# Designing a minibinder against a Deinococcus TPM domain-containing protein

The target is a TPM domain-containing protein from Deinococcus.

Target sequence: MGTLSFRFQLIPALTLTAALSSAASAAPVGYDQVLDAIGVAQRRVLLYTPALTDPGLTGALREAVLDTARETPVYVLTVPFFSYKPESGVNTLALVGALVHEAQVDSRLAVLIVDDHVFVSKTLGRVPRPSDIEYLPGKVNTYLNWYKTALGSARRVSRLDAVQRIKEMAK

Starting binder sequence: GFESDEDRERFARRAREYLAQAAAASARRGLSDQEVVDFFLDLSSDILDDDEIRVVRRVAREALRQ

Co-folded model of the target and the binder:
Amino acid sequence: MGTLSFRFQLIPALTLTAALSSAASAAPVGYDQVLDAIGVAQRRVLLYTPALTDPGLTGALREAVLDTARETPVYVLTVPFFSYKPESGVNTLALVGALVHEAQVDSRLAVLIVDDHVFVSKTLGRVPRPSDIEYLPGKVNTYLNWYKTALGSARRVSRLDAVQRIKEMAK
Amino acid sequence: GFESDEDRERFARRAREYLAQAAAASARRGLSDQEVVDFFLDLSSDILDDDEIRVVRRVAREALRQ
């Protein structure tokens, strides 16, 4: 009886492990499922990726921006620099009305929020058709708060900025 | 690849500007210059061609000497 204090402390650790396992039991999801979620979004689409050079994801975001029946705001946040690559989708998205920002974010982990659903991936946005996407149930408020904080230090990419960059890349 | 030396130097200038800004922002979070450079090089490996990577590595080495 006297040496079971570890077992009592393990119960809180098992509870924490169950909470972490609940976060770690986040379900793998397919790339096409993620694009479909964007296509039916009703409230919001927020993407953080260090760079957006995946044409499939750019296309899905563009369709969401252009869907005037839903009027769903589409946010795209990246780190600076890679938007000068011709493969980057951020300038064309800014042109069609996406809310595009750049900030010094030091996370490799891409985050996509669609309505109340959170998806994470180390490669989403940078590489085409990533296979490492996970759905995180119950995390929307946590990641919305993170995103809003990141936006507080972000610089907006205006339509004029986008036009200037596109002209510079085309010369 | 680069079409001209002017294009290469403009690209290098943008990389230097990015690293300077990233280092300043990351210092408040306790990240070292090496960690900032490693993050940038990792992203670059997915996105940039060989000529561009060569320039970014040179710029990164120069940034770490300061």

All structures and outcomes here are a model's predictions, plausible but not confirmed by measurement.

## Helix 2 and its neighbours

The first variant combines Asp7Gln in binder helix 1 with Ile47Val in helix 2. Asp7 has no steady contact with the target, while Ile47 rests against target Phe82 and Lys85. Predicted affinity rises, and both substitutions enter the baseline, the best design so far. Val47 keeps those partners and adds target Arg126, binder Asp46 settles against target Arg126 and Val127, and Gln7 grazes target Lys171. The smaller valine may let helix 2 sit closer, though neither substitution is tested alone.

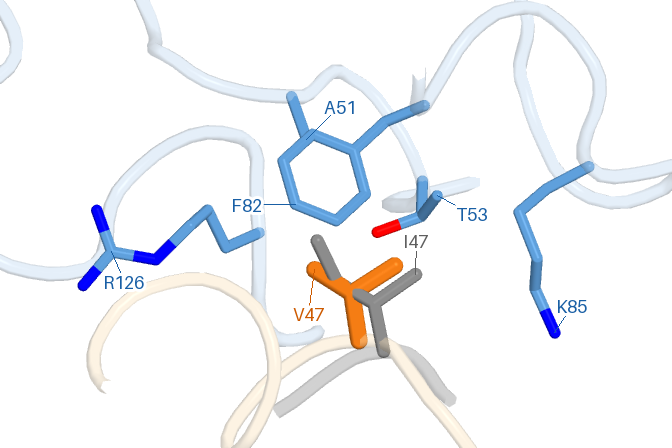
Ile47Val, with the old side chain in gray, the new one in orange, and target residues including Phe82, Lys85 and Arg126 in blue. In every panel, a dashed line is a polar contact in that particular model; the text follows the consensus of the predictions, so the two can differ.

Gln21Met in helix 1 comes with Phe39Tyr in helix 2. Gln21 only brushes target Gln104, whereas Phe39 lies along target Asp106, Ser107 and Arg108. The pair is expected to hurt and is dropped. Met21 remains peripheral. Tyr39 touches Arg108 and hydrogen-bonds to the Ser107 backbone, but binder Leu31 leaves target Asp106 and binder Asp42 loses its salt bridge to target Arg108. Accommodating the hydroxyl may cost more than its hydrogen bond returns.

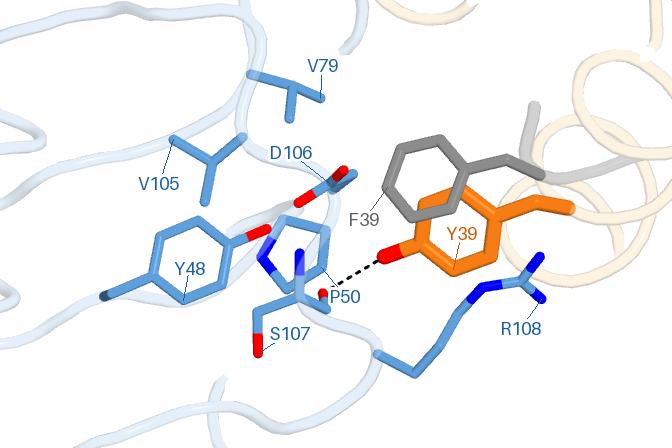
Phe39Tyr beside target Val79, Asp106, Ser107 and Arg108.

Arg14Phe in helix 1 and Asp42Trp in helix 2 exchange charges for rings. Arg14 lies against target Phe81 and Tyr84 and pairs with Glu168, while Asp42 forms a salt bridge with target Arg108. Predicted affinity falls sharply, so the baseline stands. Phe14 still meets Phe81 and Tyr84, and Trp42 reaches target Pro50, Arg108 and Arg126, but both salt bridges disappear. Extra nonpolar contact probably cannot replace the matched charges.

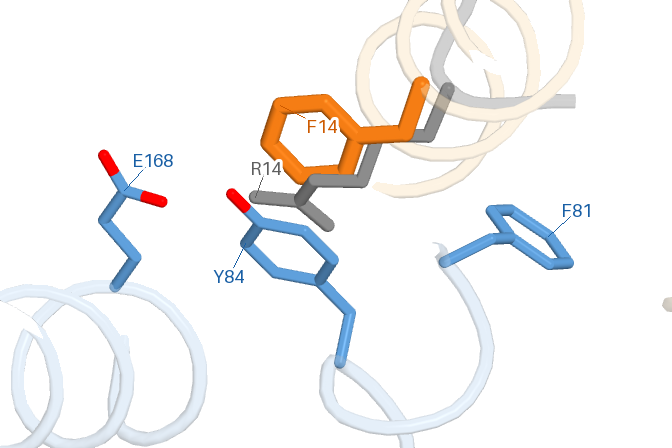
Arg14Phe with target Phe81, Tyr84 and Glu168.

Phe39Ile and Phe40Tyr alter adjacent rings on helix 2. Phe39 covers the target loop from Asp106 to Arg108, and Phe40 nestles against target Phe81 and Phe82. The predicted effect is strongly negative, and neither is kept. Ile39 retains only Arg108, while Tyr40 trades the phenylalanines for target Val79. A hydroxyl may be unwelcome in that nonpolar cluster, although the reduced contact at position 39 could also matter.

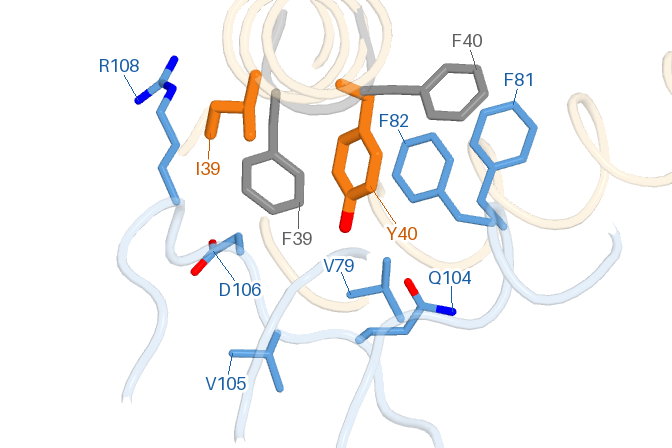
Phe39Ile and Phe40Tyr among target Val79, Phe81, Phe82, Asp106 and Arg108.

Phe40Val alone replaces the ring that meets target Phe81 and Phe82. It is expected to hurt badly and is discarded. Valine scarcely reaches Phe82, and binder Val56 comes into contact with target Phe81. Hydrophobicity by itself seems insufficient here: the site probably needs the reach and broad face of a ring.

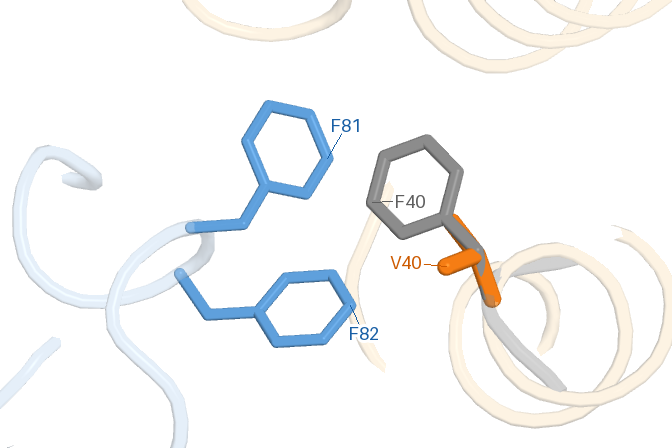
Phe40Val next to target Phe81 and Phe82.

## Around target Phe81 and Arg126

The next variant joins Tyr18Arg in helix 1 to Leu43His in helix 2. Tyr18 spans target Val79, Pro80, Phe81 and Gln104, and Leu43 touches target Pro50, Phe82 and Arg126. Predicted affinity drops steeply, leaving the baseline in place. The binder cannot be positioned reliably, so its new contacts are unknown. Both substitutions bring polar groups to largely nonpolar surfaces, where shedding water is likely to be costly.

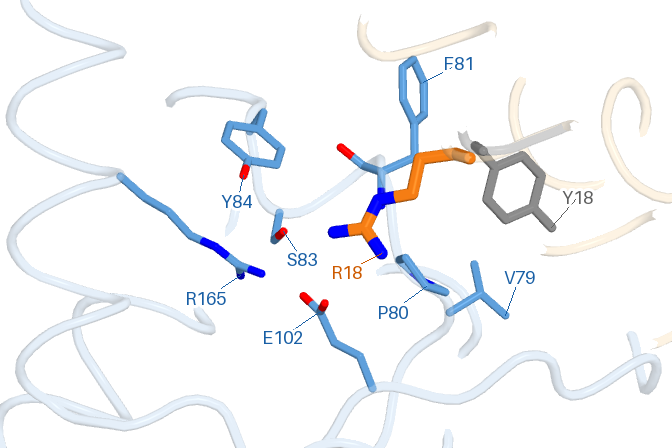
Tyr18Arg laid onto the baseline's pose, near target Val79, Pro80, Phe81 and Tyr84.

Asp46Ser removes a helix 2 carboxylate that pairs with target Arg126 and lies against Val127. Predicted affinity is essentially unchanged, and Asp46 stays. Serine hydrogen-bonds to Arg126, and binder Phe39 picks up target Val79. These contacts may offset the lost salt bridge, suggesting that this position does not require a charge.

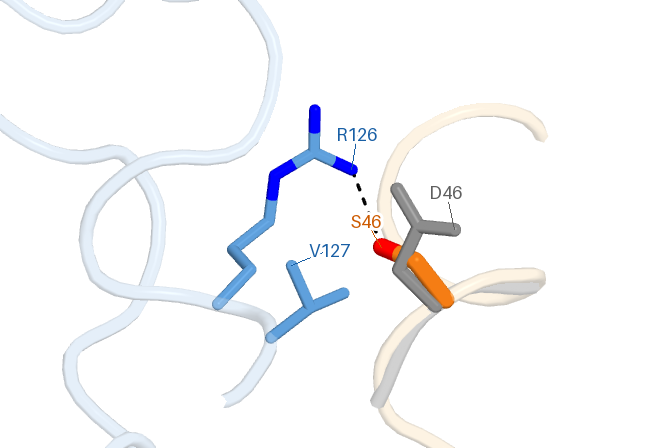
Asp46Ser with target Arg126 and Val127.

Tyr18Leu is paired with Glu52Gln in helix 3. Tyr18 covers target Val79 through Phe81 as well as Gln104, and Glu52 makes a salt bridge with target Lys85. Together they have a large negative predicted effect and are set aside. No dependable bound arrangement emerges. Losing the ring, the charge or both could be responsible.

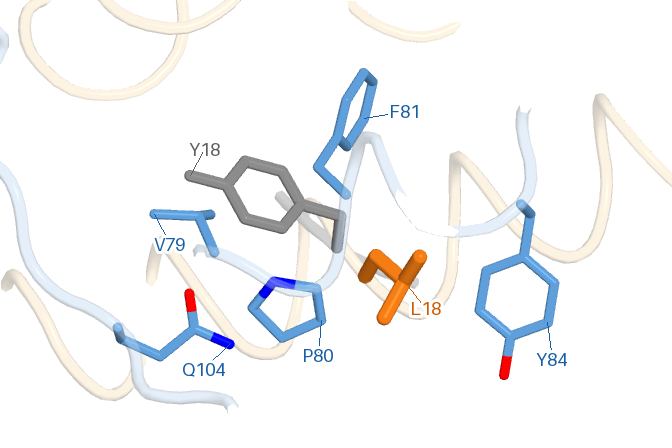
Tyr18Leu near target Val79, Pro80, Phe81, Tyr84 and Gln104.

Tyr18Trp, by itself, enlarges the ring facing target Val79, Pro80, Phe81 and Gln104. Predicted affinity falls a long way, and tyrosine is retained. Tryptophan keeps all those partners and even hydrogen-bonds to Gln104, so the contacts do not explain the loss. The site may simply fit the shape of tyrosine closely.

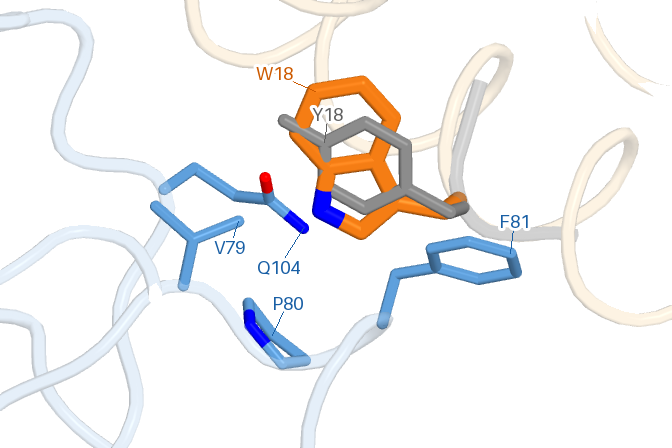
Tyr18Trp with target Val79, Pro80, Phe81 and Gln104.

Ala15Leu in helix 1 and Asp46Glu in helix 2 both lengthen a side chain. Ala15 sits against target Phe81, and Asp46 engages target Arg126 and Val127. This variant is expected to hurt and is not adopted. Leu15 still meets Phe81, and Glu46 keeps the salt bridge and the Val127 contact, though it no longer lies snugly on Arg126. Binder Tyr18 and Ala22 gain interactions with target Gln104, as does binder Ser26 with target Asp106. Since position 46 tolerates serine, crowding by Leu15 is a plausible but unproven cause.

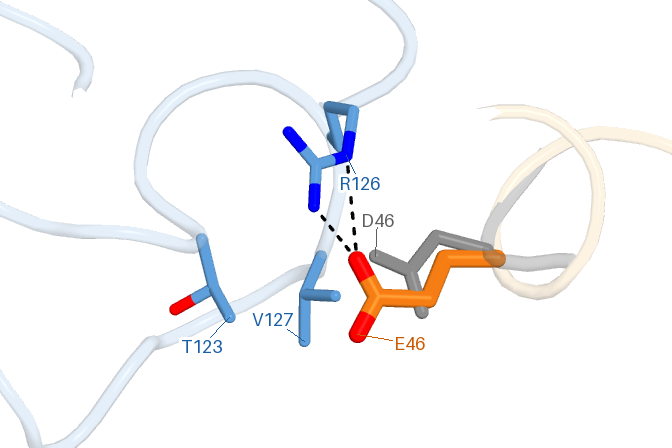
Asp46Glu beside target Thr123, Arg126 and Val127.

## Around target Lys85, Phe82 and Gln104

Glu52Arg reverses the charge of the helix 3 residue that leans on target Lys85 and pairs with it. The predicted effect is severely negative, so glutamate remains. Arg52 finds no lasting partner, probably because the lysine repels it. The same gains at binder Tyr18, Ala22 and Ser26 appear again, but do not compensate.

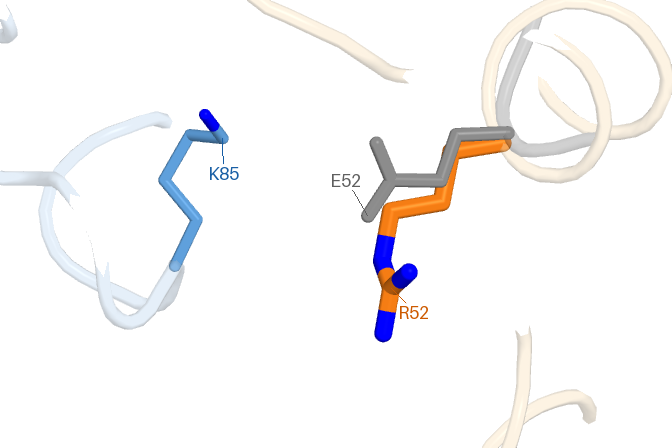
Glu52Arg and target Lys85.

Ala25Leu in helix 1 accompanies Ser44Asp in helix 2. Ala25 is tucked against target Gln104, and Ser44 lies just within reach of target Phe82. The combination is expected to hurt greatly and is dropped. The binder's placement is too uncertain to assign contacts. Leucine might crowd Gln104, or aspartate might put an unpaired charge beside the nonpolar ring.

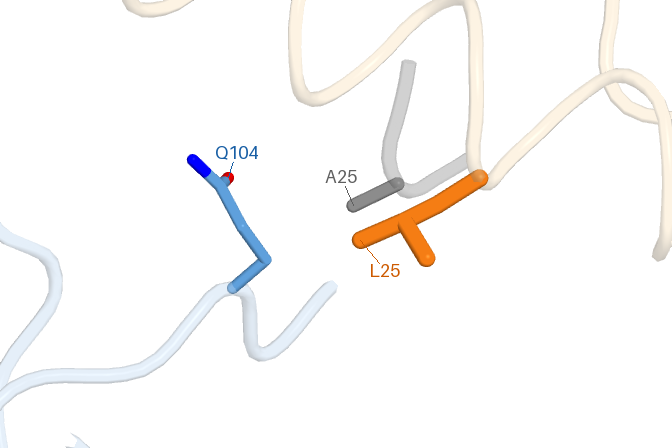
Ala25Leu next to target Gln104.

Phe40Ala trims the helix 2 partner of target Phe81 and Phe82 to a methyl group. Predicted affinity plunges, and the baseline keeps Phe40. As with valine, only a glancing contact with Phe82 survives, while binder Val56 meets target Phe81. Both single substitutions point to this ring as an anchor of the interface.

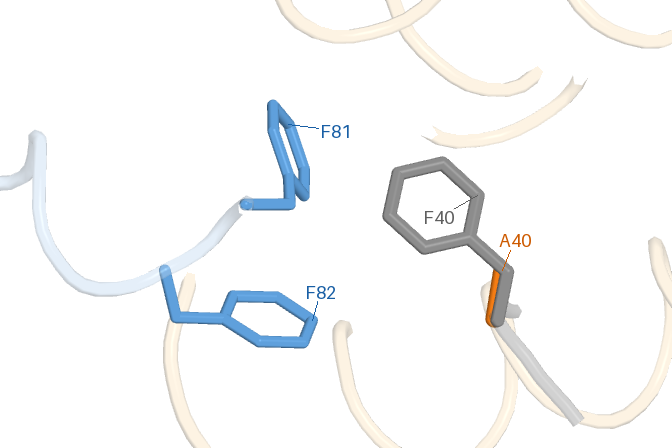
Phe40Ala with target Phe81 and Phe82.

Arg29Lys changes a helix 1 residue that forms a salt bridge with target Asp106 and hydrogen-bonds to the backbone of target Gln104. The predicted effect is about neutral, and Arg29 stays. Lysine preserves the salt bridge without the hydrogen bond, which suggests that the latter contributes little.

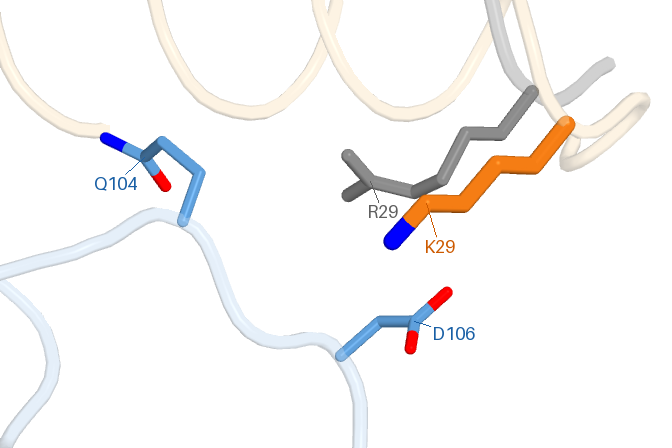
Arg29Lys beside target Gln104 and Asp106.

Glu52Asp shortens the helix 3 acid paired with target Lys85. Predicted affinity falls, though less than with arginine, and the baseline holds. Asp52 keeps the salt bridge, but its surroundings shift: binder Val47 exchanges target Lys85 for Thr53, while binder Phe11 and Val56 gain target Lys85 and Phe81, respectively. A shorter side chain may maintain the pairing only by disturbing nearby packing.

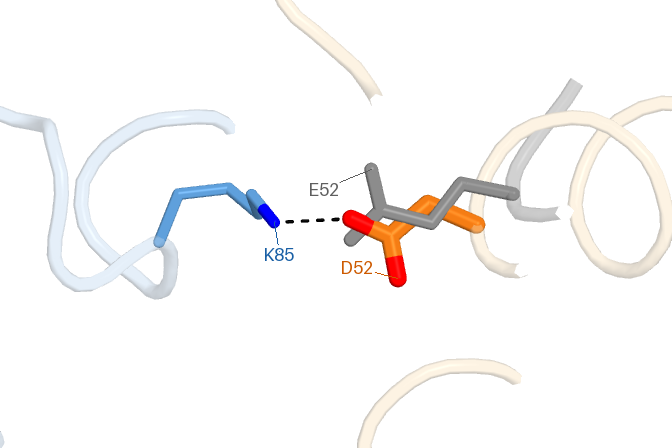
Glu52Asp and target Lys85.

## Around target Asp106, Arg108 and Pro50

Asp38Trp and Phe39Gln sit side by side in helix 2. Asp38 skims target Arg108, while Phe39 rests on target Asp106, Ser107 and Arg108. The predicted effect is negative, and both are left out. Trp38 makes no consistent contact and Gln39 holds only Arg108, although binder Gln21 now hydrogen-bonds to target Gln104. Every replacement for Phe39 narrows its packing against this loop, a likely cost, but each comes with a second substitution.

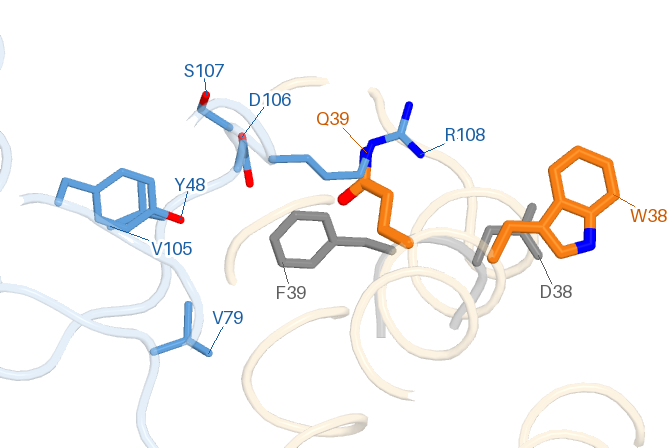
Phe39Gln and Asp38Trp near target Val79, Asp106, Ser107 and Arg108.

Leu31Lys lies in the loop between binder helices 1 and 2, where leucine touches target Asp106. It is expected to help, and it joins the baseline. Lys31 makes only slight contact with Asp106, so direct contacts do not account for the gain. Attraction between opposite charges, which acts over a distance, is a reasonable explanation.

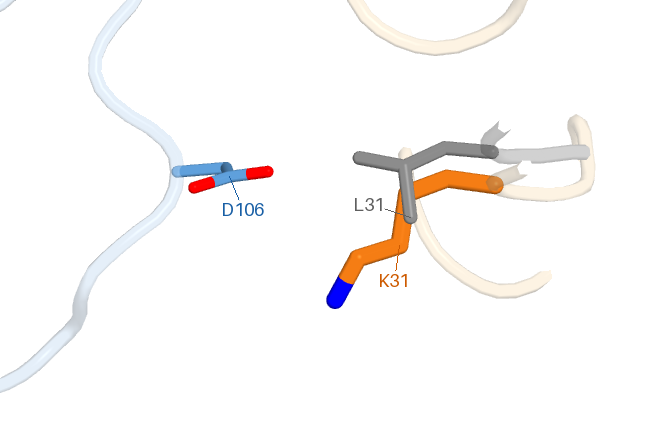
Leu31Lys next to target Asp106.

Glu3Lys, in the binder's N-terminal loop, is combined with Leu43Val in helix 2. Glu3 has no stable target partner, and Leu43 sits among target Pro50, Phe82 and Arg126. Predicted affinity rises, and both are carried forward. Val43 keeps the same neighbours, while Lys3 brushes target Ala170 and Lys171. Binder Phe39 gains target Pro50 and Val79. Target Arg108 gains a backbone hydrogen bond with binder Asp38, though binder Asp42 no longer presses against it. Valine may again let helix 2 settle closer, but its effect cannot be separated from that of Lys3.

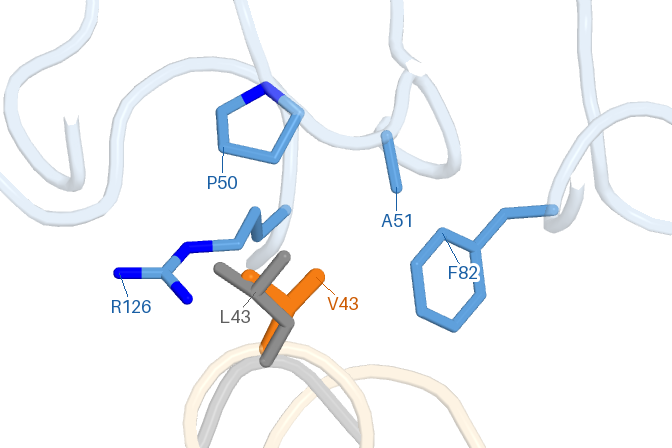
Leu43Val among target Pro50, Ala51, Phe82 and Arg126.

## The whole interface

The best design carries Glu3Lys, Asp7Gln, Leu31Lys, Leu43Val and Ile47Val, and its predicted affinity is far above that of the start. In this complex, binder Lys31 forms a salt bridge with target Asp106.

Final binder sequence: GFKSDEQRERFARRAREYLAQAAAASARRGKSDQEVVDFFLDVSSDVLDDDEIRVVRRVAREALRQ

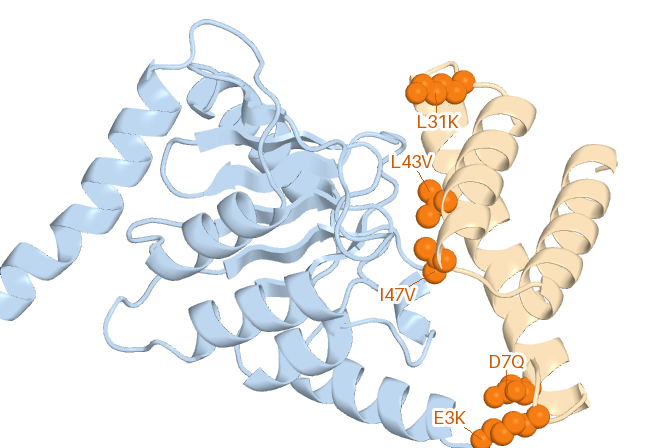
The final complex, with the target in pale blue, the binder in pale orange, and side chains that differ from the start as orange spheres.

The predictions favor a closely fitted aromatic centre over target Val79 to Phe82. Binder Tyr18 and Phe40 have the clearest support, since single substitutions at either are expected to hurt greatly. Binder Phe11 and Ala15 complete the surface around target Phe81. With less certainty, because the evidence comes from paired substitutions, the predictions also favor phenylalanine at binder position 39, compact valines at 43 and 47, and small side chains at 15 and 25.

Around this centre, they favor complementary charges. Binder position 52 prefers an acid of glutamate's length for target Lys85, and positive side chains at 29 and 31 suit target Asp106. Binder Arg14 and Asp42 are probably worth keeping opposite target Glu168 and Arg108, while binder position 46 accepts either aspartate or serine.

The changes to avoid, on these predictions, are shrinking Phe40, enlarging Tyr18, placing a positive charge at position 52, and probably adding polar groups to the nonpolar centre or trading salt bridges for bulky rings. Several variants gain hydrogen bonds yet lose predicted affinity, so this target appears to reward matched shape and charge more than added contacts.